# Fitting a helical minibinder to a CsoR family regulator

The site on this CsoR family transcriptional regulator from Bacillota poses a problem of mixed chemistry. Its helices present leucine, isoleucine and valine side chains right beside lysines and glutamates, so a binder has to cover a greasy surface while accommodating charges that are costly to take out of water.

Target sequence: MNSEKQVHSHVHDQEQAHSHVHTHEQTQAVLNRMSRAIGHMEAVKRMVEDNRDCSEVLIQIAAVRSAINNIGKLILEDHISHCIVDAVEHGDSQALEDLKNAIEQFVK

The binder has 77 residues and meets the site with two helices.

Starting sequence: NPNSSASLEKIALIEDLMPFLRKVAAKYLKKLRGKVAAAKKRGDDEEARKAERYIELAKELEAELMEKLEEMKRAAQ

Structure prediction before any mutation:
Amino acid sequence: MNSEKQVHSHVHDQEQAHSHVHTHEQTQAVLNRMSRAIGHMEAVKRMVEDNRDCSEVLIQIAAVRSAINNIGKLILEDHISHCIVDAVEHGDSQALEDLKNAIEQFVK
Amino acid sequence: NPNSSASLEKIALIEDLMPFLRKVAAKYLKKLRGKVAAAKKRGDDEEARKAERYIELAKELEAELMEKLEEMKRAAQ
């Protein structure tokens, strides 16, 4: 029986040989970080509603910005790996151009 | 204004991406070199040559992306 247990995260995405093992785990890590950043921003919103000190709020805003940048880096990480493989192994020259554009959009 | 806060943040972000891109490319190149070694051990010359071609393409792609990042850094300055 090929239960595919050692490729469990690989098989569940069914059809998408190109990314299903690595992308699923990365998606969950990204979603977890997104949830934390959303909750953090909601807490900052409550600080503003409560008229908390401006400098205290700005410190929290800076922390949320850093968390968002880290989320973007993780997403770009997965995208870079996928596009490199597609460009090399499938001759997908569009994947290279898409990667350049994604990097440009992220650093803007 | 190359010293603006926006320019400095852009440059810092681009500089963070450079070692990351090198790490991702190195990981992929290591995987490809493993494929070459395995194919040679099996006597599968066609698969070894294919993986060697992929290594050369991956090196070229990494160099092109690094040049793109350098170009973006220069433009932000």

Every structure and every shift in binding described here is computed, and none is measured. Each design is made from the running best and compared with it, beginning with the starting sequence.

## Design 1: Y54L

Y54, on the binder's second helix, lies against target V88 and E89 and hydrogen-bonds to the E89 backbone. Following Y54L, the binder is predicted to bind much more weakly. No reliable placement on the target emerges, so there are no new contacts to read. Leucine lacks both the reach and the polar tip of tyrosine, and either may matter in this starting interface.

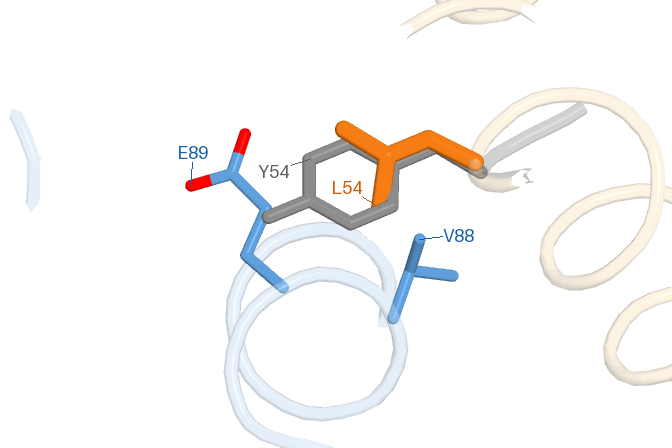
Y54L beside target V88 and E89, with the old side chain in gray, the new one in orange and target residues in blue. These views use one predicted model apiece and draw its polar contacts as dashes; some don't hold up in repeat predictions, and the text doesn't count them.

## Design 2: E64R

Binder E64, also on helix 2, rests against target K100 and forms a salt bridge with it, while sitting near the like charge of target E97. E64R is worth a look because it severely impairs predicted binding. The modelled complex is too uncertain to interpret, but a positive charge next to that lysine plausibly turns attraction into repulsion.

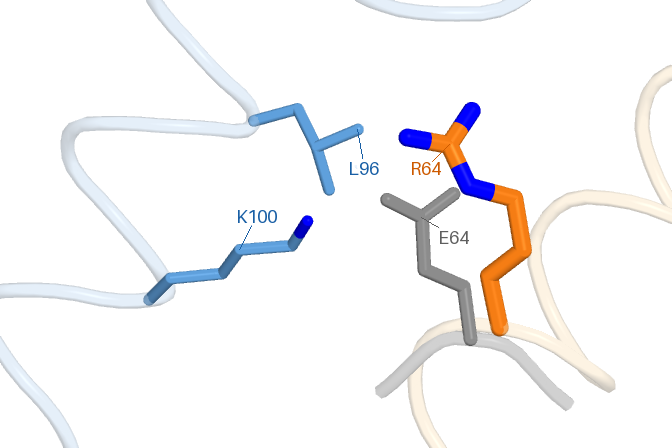
E64R with target L96 and K100.

## Design 3: L13V

On helix 1, binder L13 touches target F106 and V107. The computed outcome of L13V is a complex of about the same stability. The shorter valine keeps F106 and lets go of V107, which suggests that this position need not reach both. The running best retains leucine.

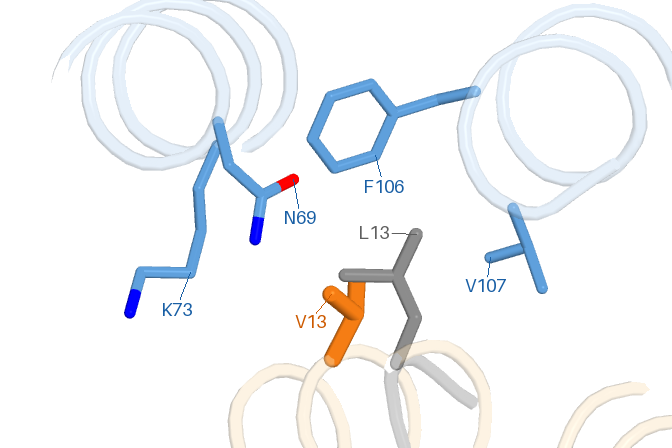
L13V among target N69, K73, F106 and V107.

## Design 4: Y54E

Y54E puts an acid in place of the binder tyrosine that covers target V88 and E89. Set against the running best, the variant's predicted affinity comes out behind. Its position on the target is uncertain, so I can only infer that a carboxylate is an unwelcome neighbour for E89.

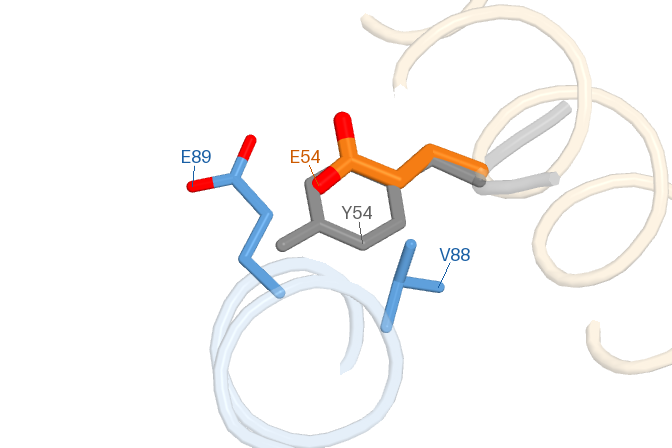
Y54E with target V88 and E89.

## Design 5: E64A

E64A cuts the binder's salt-bridge partner for target K100 back to a methyl group. Following this change, the binder is expected to hold the target more weakly. Alanine makes no lasting contact, probably because it is too short and offers the lysine nothing polar.

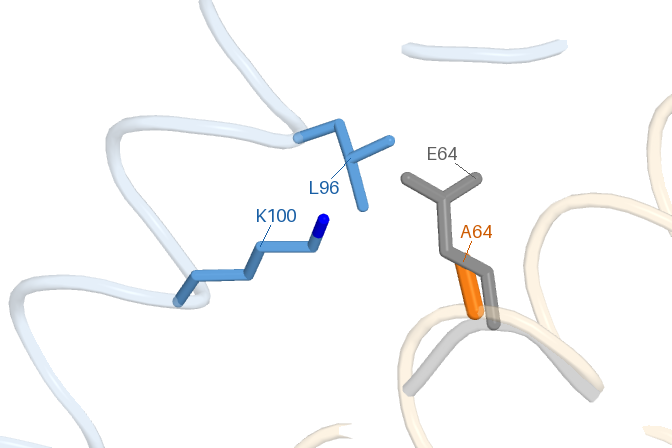
E64A with target L96 and K100.

## Design 6: K35T

Binder K35, on helix 1, only grazes target E89. K35T is informative because it hardly moves predicted binding. Threonine has no persistent partner on the target, and the lysine's glancing approach seems to contribute little despite the opposite charges. The change is not kept.

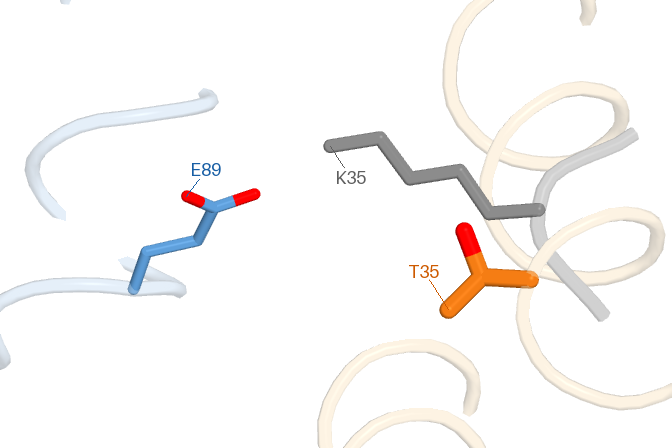
K35T near target E89.

## Design 7: K68F

Binder K68, on helix 2, lies along target K100 and E104 and forms a salt bridge with the latter. In the prediction, K68F greatly stabilizes the complex, and this design becomes the running best.

The ring sits against target K100 and I103. Around it the interface adjusts: binder L69 now meets target I103, binder E64 meets target L96, and binder L13 meets target K73. Meanwhile binder L17 eases off target L76, binder M72 leaves I103, and binder Y54 loses its hydrogen bond to the target backbone.

The likely reason for the gain is that a ring covering an isoleucine and the hydrocarbon stem of a lysine is worth more than an exposed ion pair, for which water competes. Removing a positive charge from beside K100 may also help.

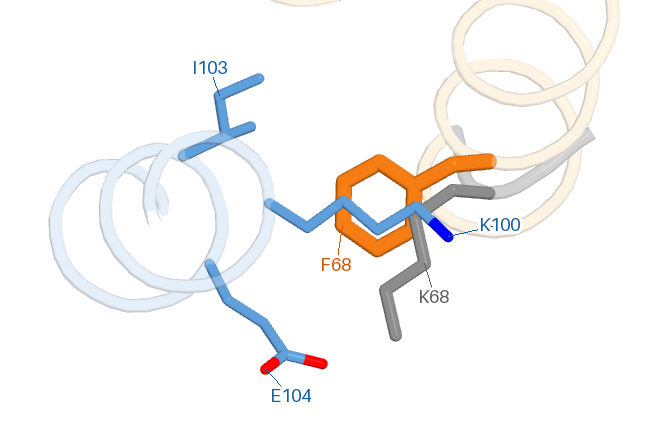
K68F with target K100, I103 and E104.

## Design 8: L8A

Binder L8 sits on helix 1 with no sustained contact to the target. The computed affinity of the L8A variant comes out about even with the running best, which now carries F68. Alanine is equally uninvolved, as one would expect away from the binding face, and leucine stays.

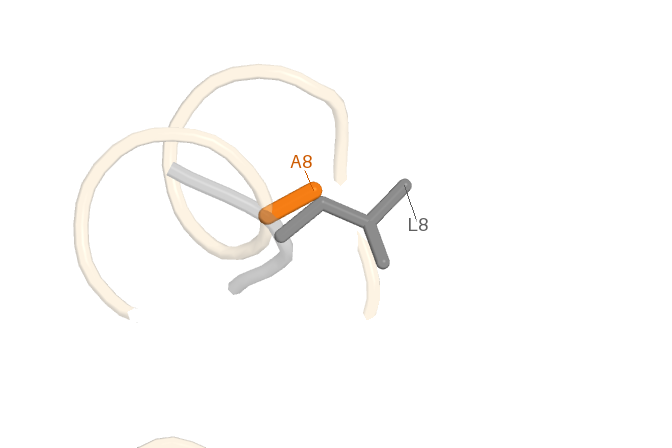
L8A, with no target residue close enough to draw.

## Design 9: Y54V

In the running best, binder Y54 still leans on target V88 and E89. Following Y54V, modelled binding is weaker. Valine reaches only V88; elsewhere, binder Y28 loses touch with that same residue, and binder E9 loses a hydrogen bond to target N69. A short, β-branched side chain is a poor fit for a helix and may disturb how its neighbours sit.

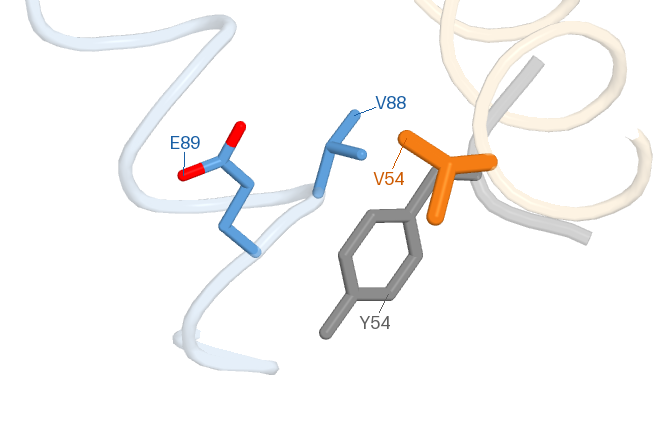
Y54V with target V88 and E89.

## Design 10: L17E

Binder L17, on helix 1, is in only light contact with target K73, L76, E77 and I80. L17E deserves attention because it impairs predicted binding. The glutamate presses against L76 and E77, bringing acid close to acid, while binder D16 settles against target K73 and binder M72 regains target I103. Charge repulsion and the cost of partly burying a carboxylate probably outweigh the added contact.

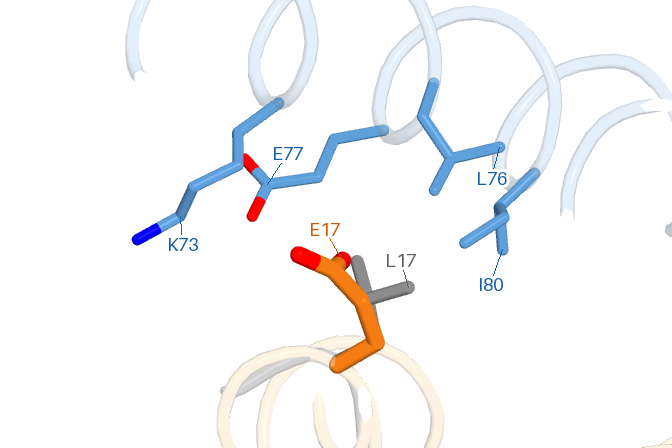
L17E among target K73, L76, E77 and I80.

## Design 11: F20I

A turn further along helix 1, binder F20 rests on target E77 and I80. The predicted outcome of F20I is a more stable complex, and the change joins K68F in the running best.

Isoleucine lies against target K73 and E77. Binder L17 recovers target L76, binder K23 forms a salt bridge with target E77, and binder L13 shifts from target K73 to N69. On the other helix, binder E64 gives up target L96. My reading is that the smaller side chain lets helix 1 seat more comfortably, so the benefit may come largely through its neighbours.

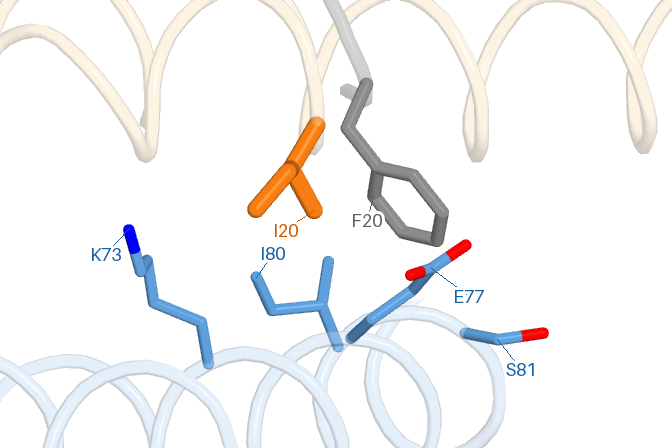
F20I among target K73, E77, I80 and S81.

## Design 12: D16L

Binder D16, on helix 1, forms a salt bridge with target K73. Set against the running best, the predicted affinity of the D16L variant comes out far behind.

Leucine still touches K73 but cannot answer its charge. Binder L17, K23 and M72 pick up packing with target I103, E77 and V107, respectively, while binder L13 loses target N69 and binder L65 loses target I84. The ion pair apparently helps hold this helix in register, and covering the lysine without a countercharge seems a poor substitute.

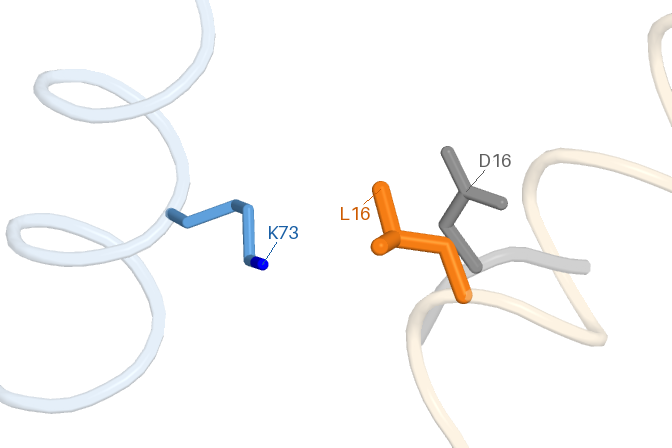
D16L beside target K73.

## Design 13: L61V

Binder L61, on helix 2, nestles among target I84, A87 and L96. Following L61V, the binder is predicted to bind about as strongly as before. Valine keeps I84 and L96 and exchanges A87 for target V88, so this hydrophobic patch appears to accept either shape. The running best keeps leucine.

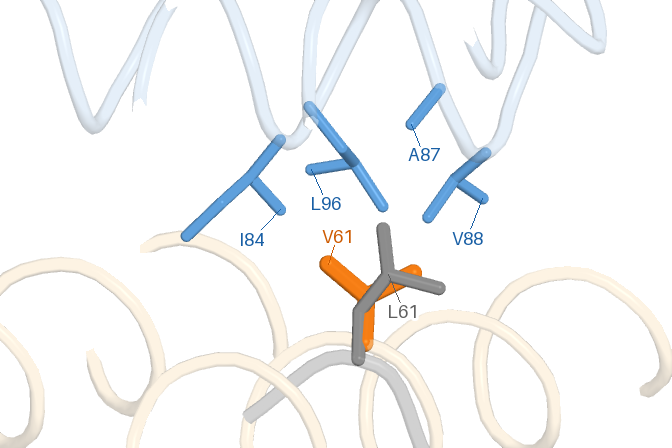
L61V among target I84, A87, V88 and L96.

## Design 14: N1S

N1 lies in the loop at the binder's amino terminus and has no regular partner on the target. N1S is worth noting because it leaves computed binding essentially where it is. Serine finds no partner either. Binder L65 loses target I84, a distant shift with no evident link to the change, and N1S is not carried forward.

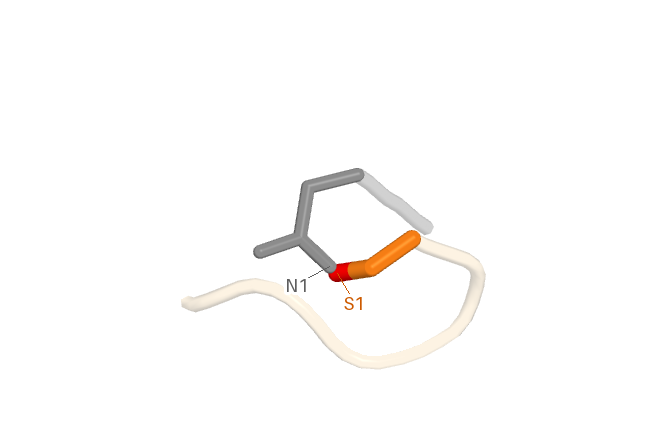
N1S, with no target residue near enough to show.

## Design 15: K23R

Binder K23, on helix 1, pairs its charge with target E77. As modelled, K23R leaves the stability of the complex about unchanged. Arginine forms the same salt bridge, suggesting that either long, positive side chain will serve. Lysine remains in place.

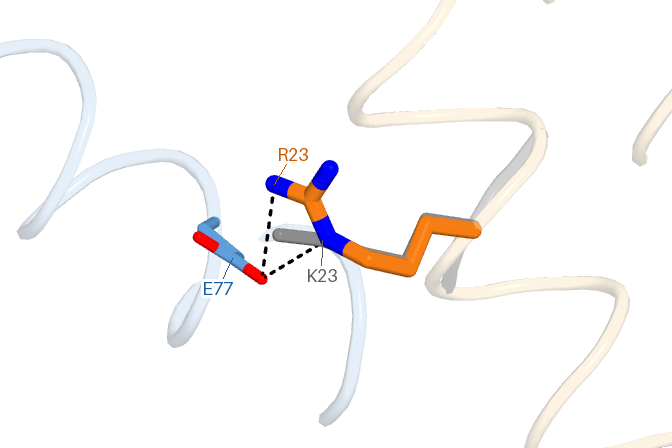
K23R beside target E77.

## Design 16: L21V

Binder L21, on helix 1, just brushes target I80 and I84. The expected affinity of the L21V variant comes out roughly level with the running best. Valine skims only I80, and binder L65 slips away from target K100. Position 21 seems too marginal to the interface for this trimming to matter, and the change is set aside.

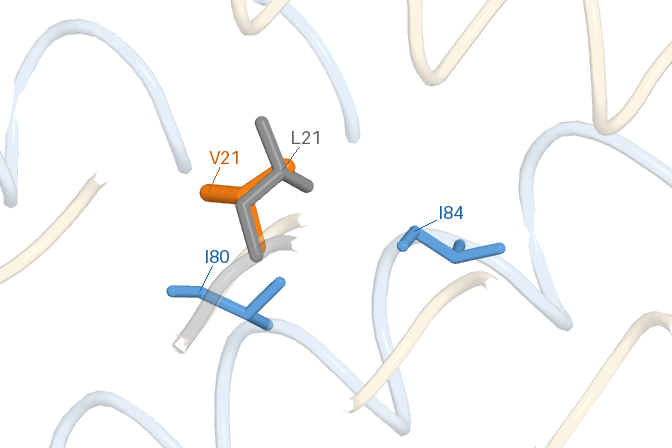
L21V near target I80 and I84.

## Design 17: Y54N

Y54N substitutes a small amide for the binder ring that meets target V88 and E89. Following this change, predicted binding is about as strong as before, and tyrosine stays.

Asparagine touches only V88, just as valine does at this position, so the direct contacts do not explain their different outcomes. A neutral polar group may suit the neighbourhood of E89 better than an aliphatic or acidic one. Alternatively, a binder carrying both F68 and I20 may depend less on this position.

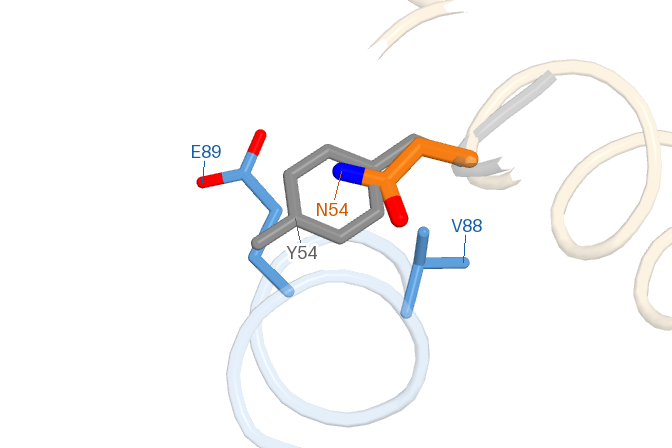
Y54N with target V88 and E89.

## Design 18: E64Q

Binder E64 still bridges to target K100 and lies near target E97. E64Q is instructive because it removes the charge and scarcely moves predicted binding. Glutamine only grazes target L96 and K100. Relief from the repulsion of E97 may offset the lost salt bridge, while the side chain remains long and polar. The alanine and arginine variants were made in the starting design, however, so the comparison is imperfect. Glutamate is retained.

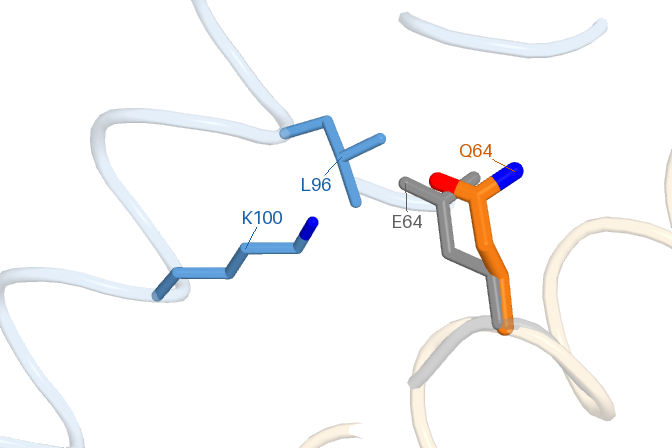
E64Q with target L96 and K100.

## The overall best: K68F with F20I

The best design in the series carries K68F and F20I. It is predicted to bind far better than the start, and its interface is modelled with confidence.

Final sequence: NPNSSASLEKIALIEDLMPILRKVAAKYLKKLRGKVAAAKKRGDDEEARKAERYIELAKELEAELMEFLEEMKRAAQ

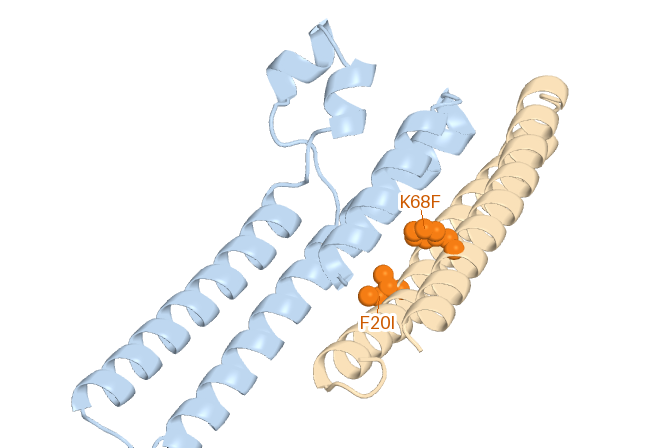
The whole final complex, with the target in pale blue, the binder in pale orange and the changed side chains, I20 and F68, as orange spheres.

## What this target wants from a binder

The predictions favor a continuous hydrophobic face across both binder helices. On helix 1, L13 and I14 meet target V107, L17 meets target L76, V24 meets target I80, and Y28 spans target I84, V85 and V88 while hydrogen-bonding to E89. On helix 2, L57, L61 and L65 together cover target I84, V88, L96 and L99. Several of these roles rest on the modelled structure alone, since the positions are never varied.

Side-chain size is a local matter. The predictions prefer phenylalanine to lysine at binder position 68, over target K100 and I103, but isoleucine to phenylalanine at binder position 20. Valine is tolerated at 13, 21 and 61. Tyrosine is the safest choice at 54, where asparagine matches it in the best design and leucine, valine and glutamate fall behind in earlier ones.

Along the charged border, the predictions favor keeping the acid at binder position 16 opposite target K73. Either lysine or arginine at 23 can face target E77, and either glutamate or glutamine at 64 can sit near target K100. They argue against a hydrophobic replacement for D16, an acid at 17 beside target E77, and arginine or alanine at 64.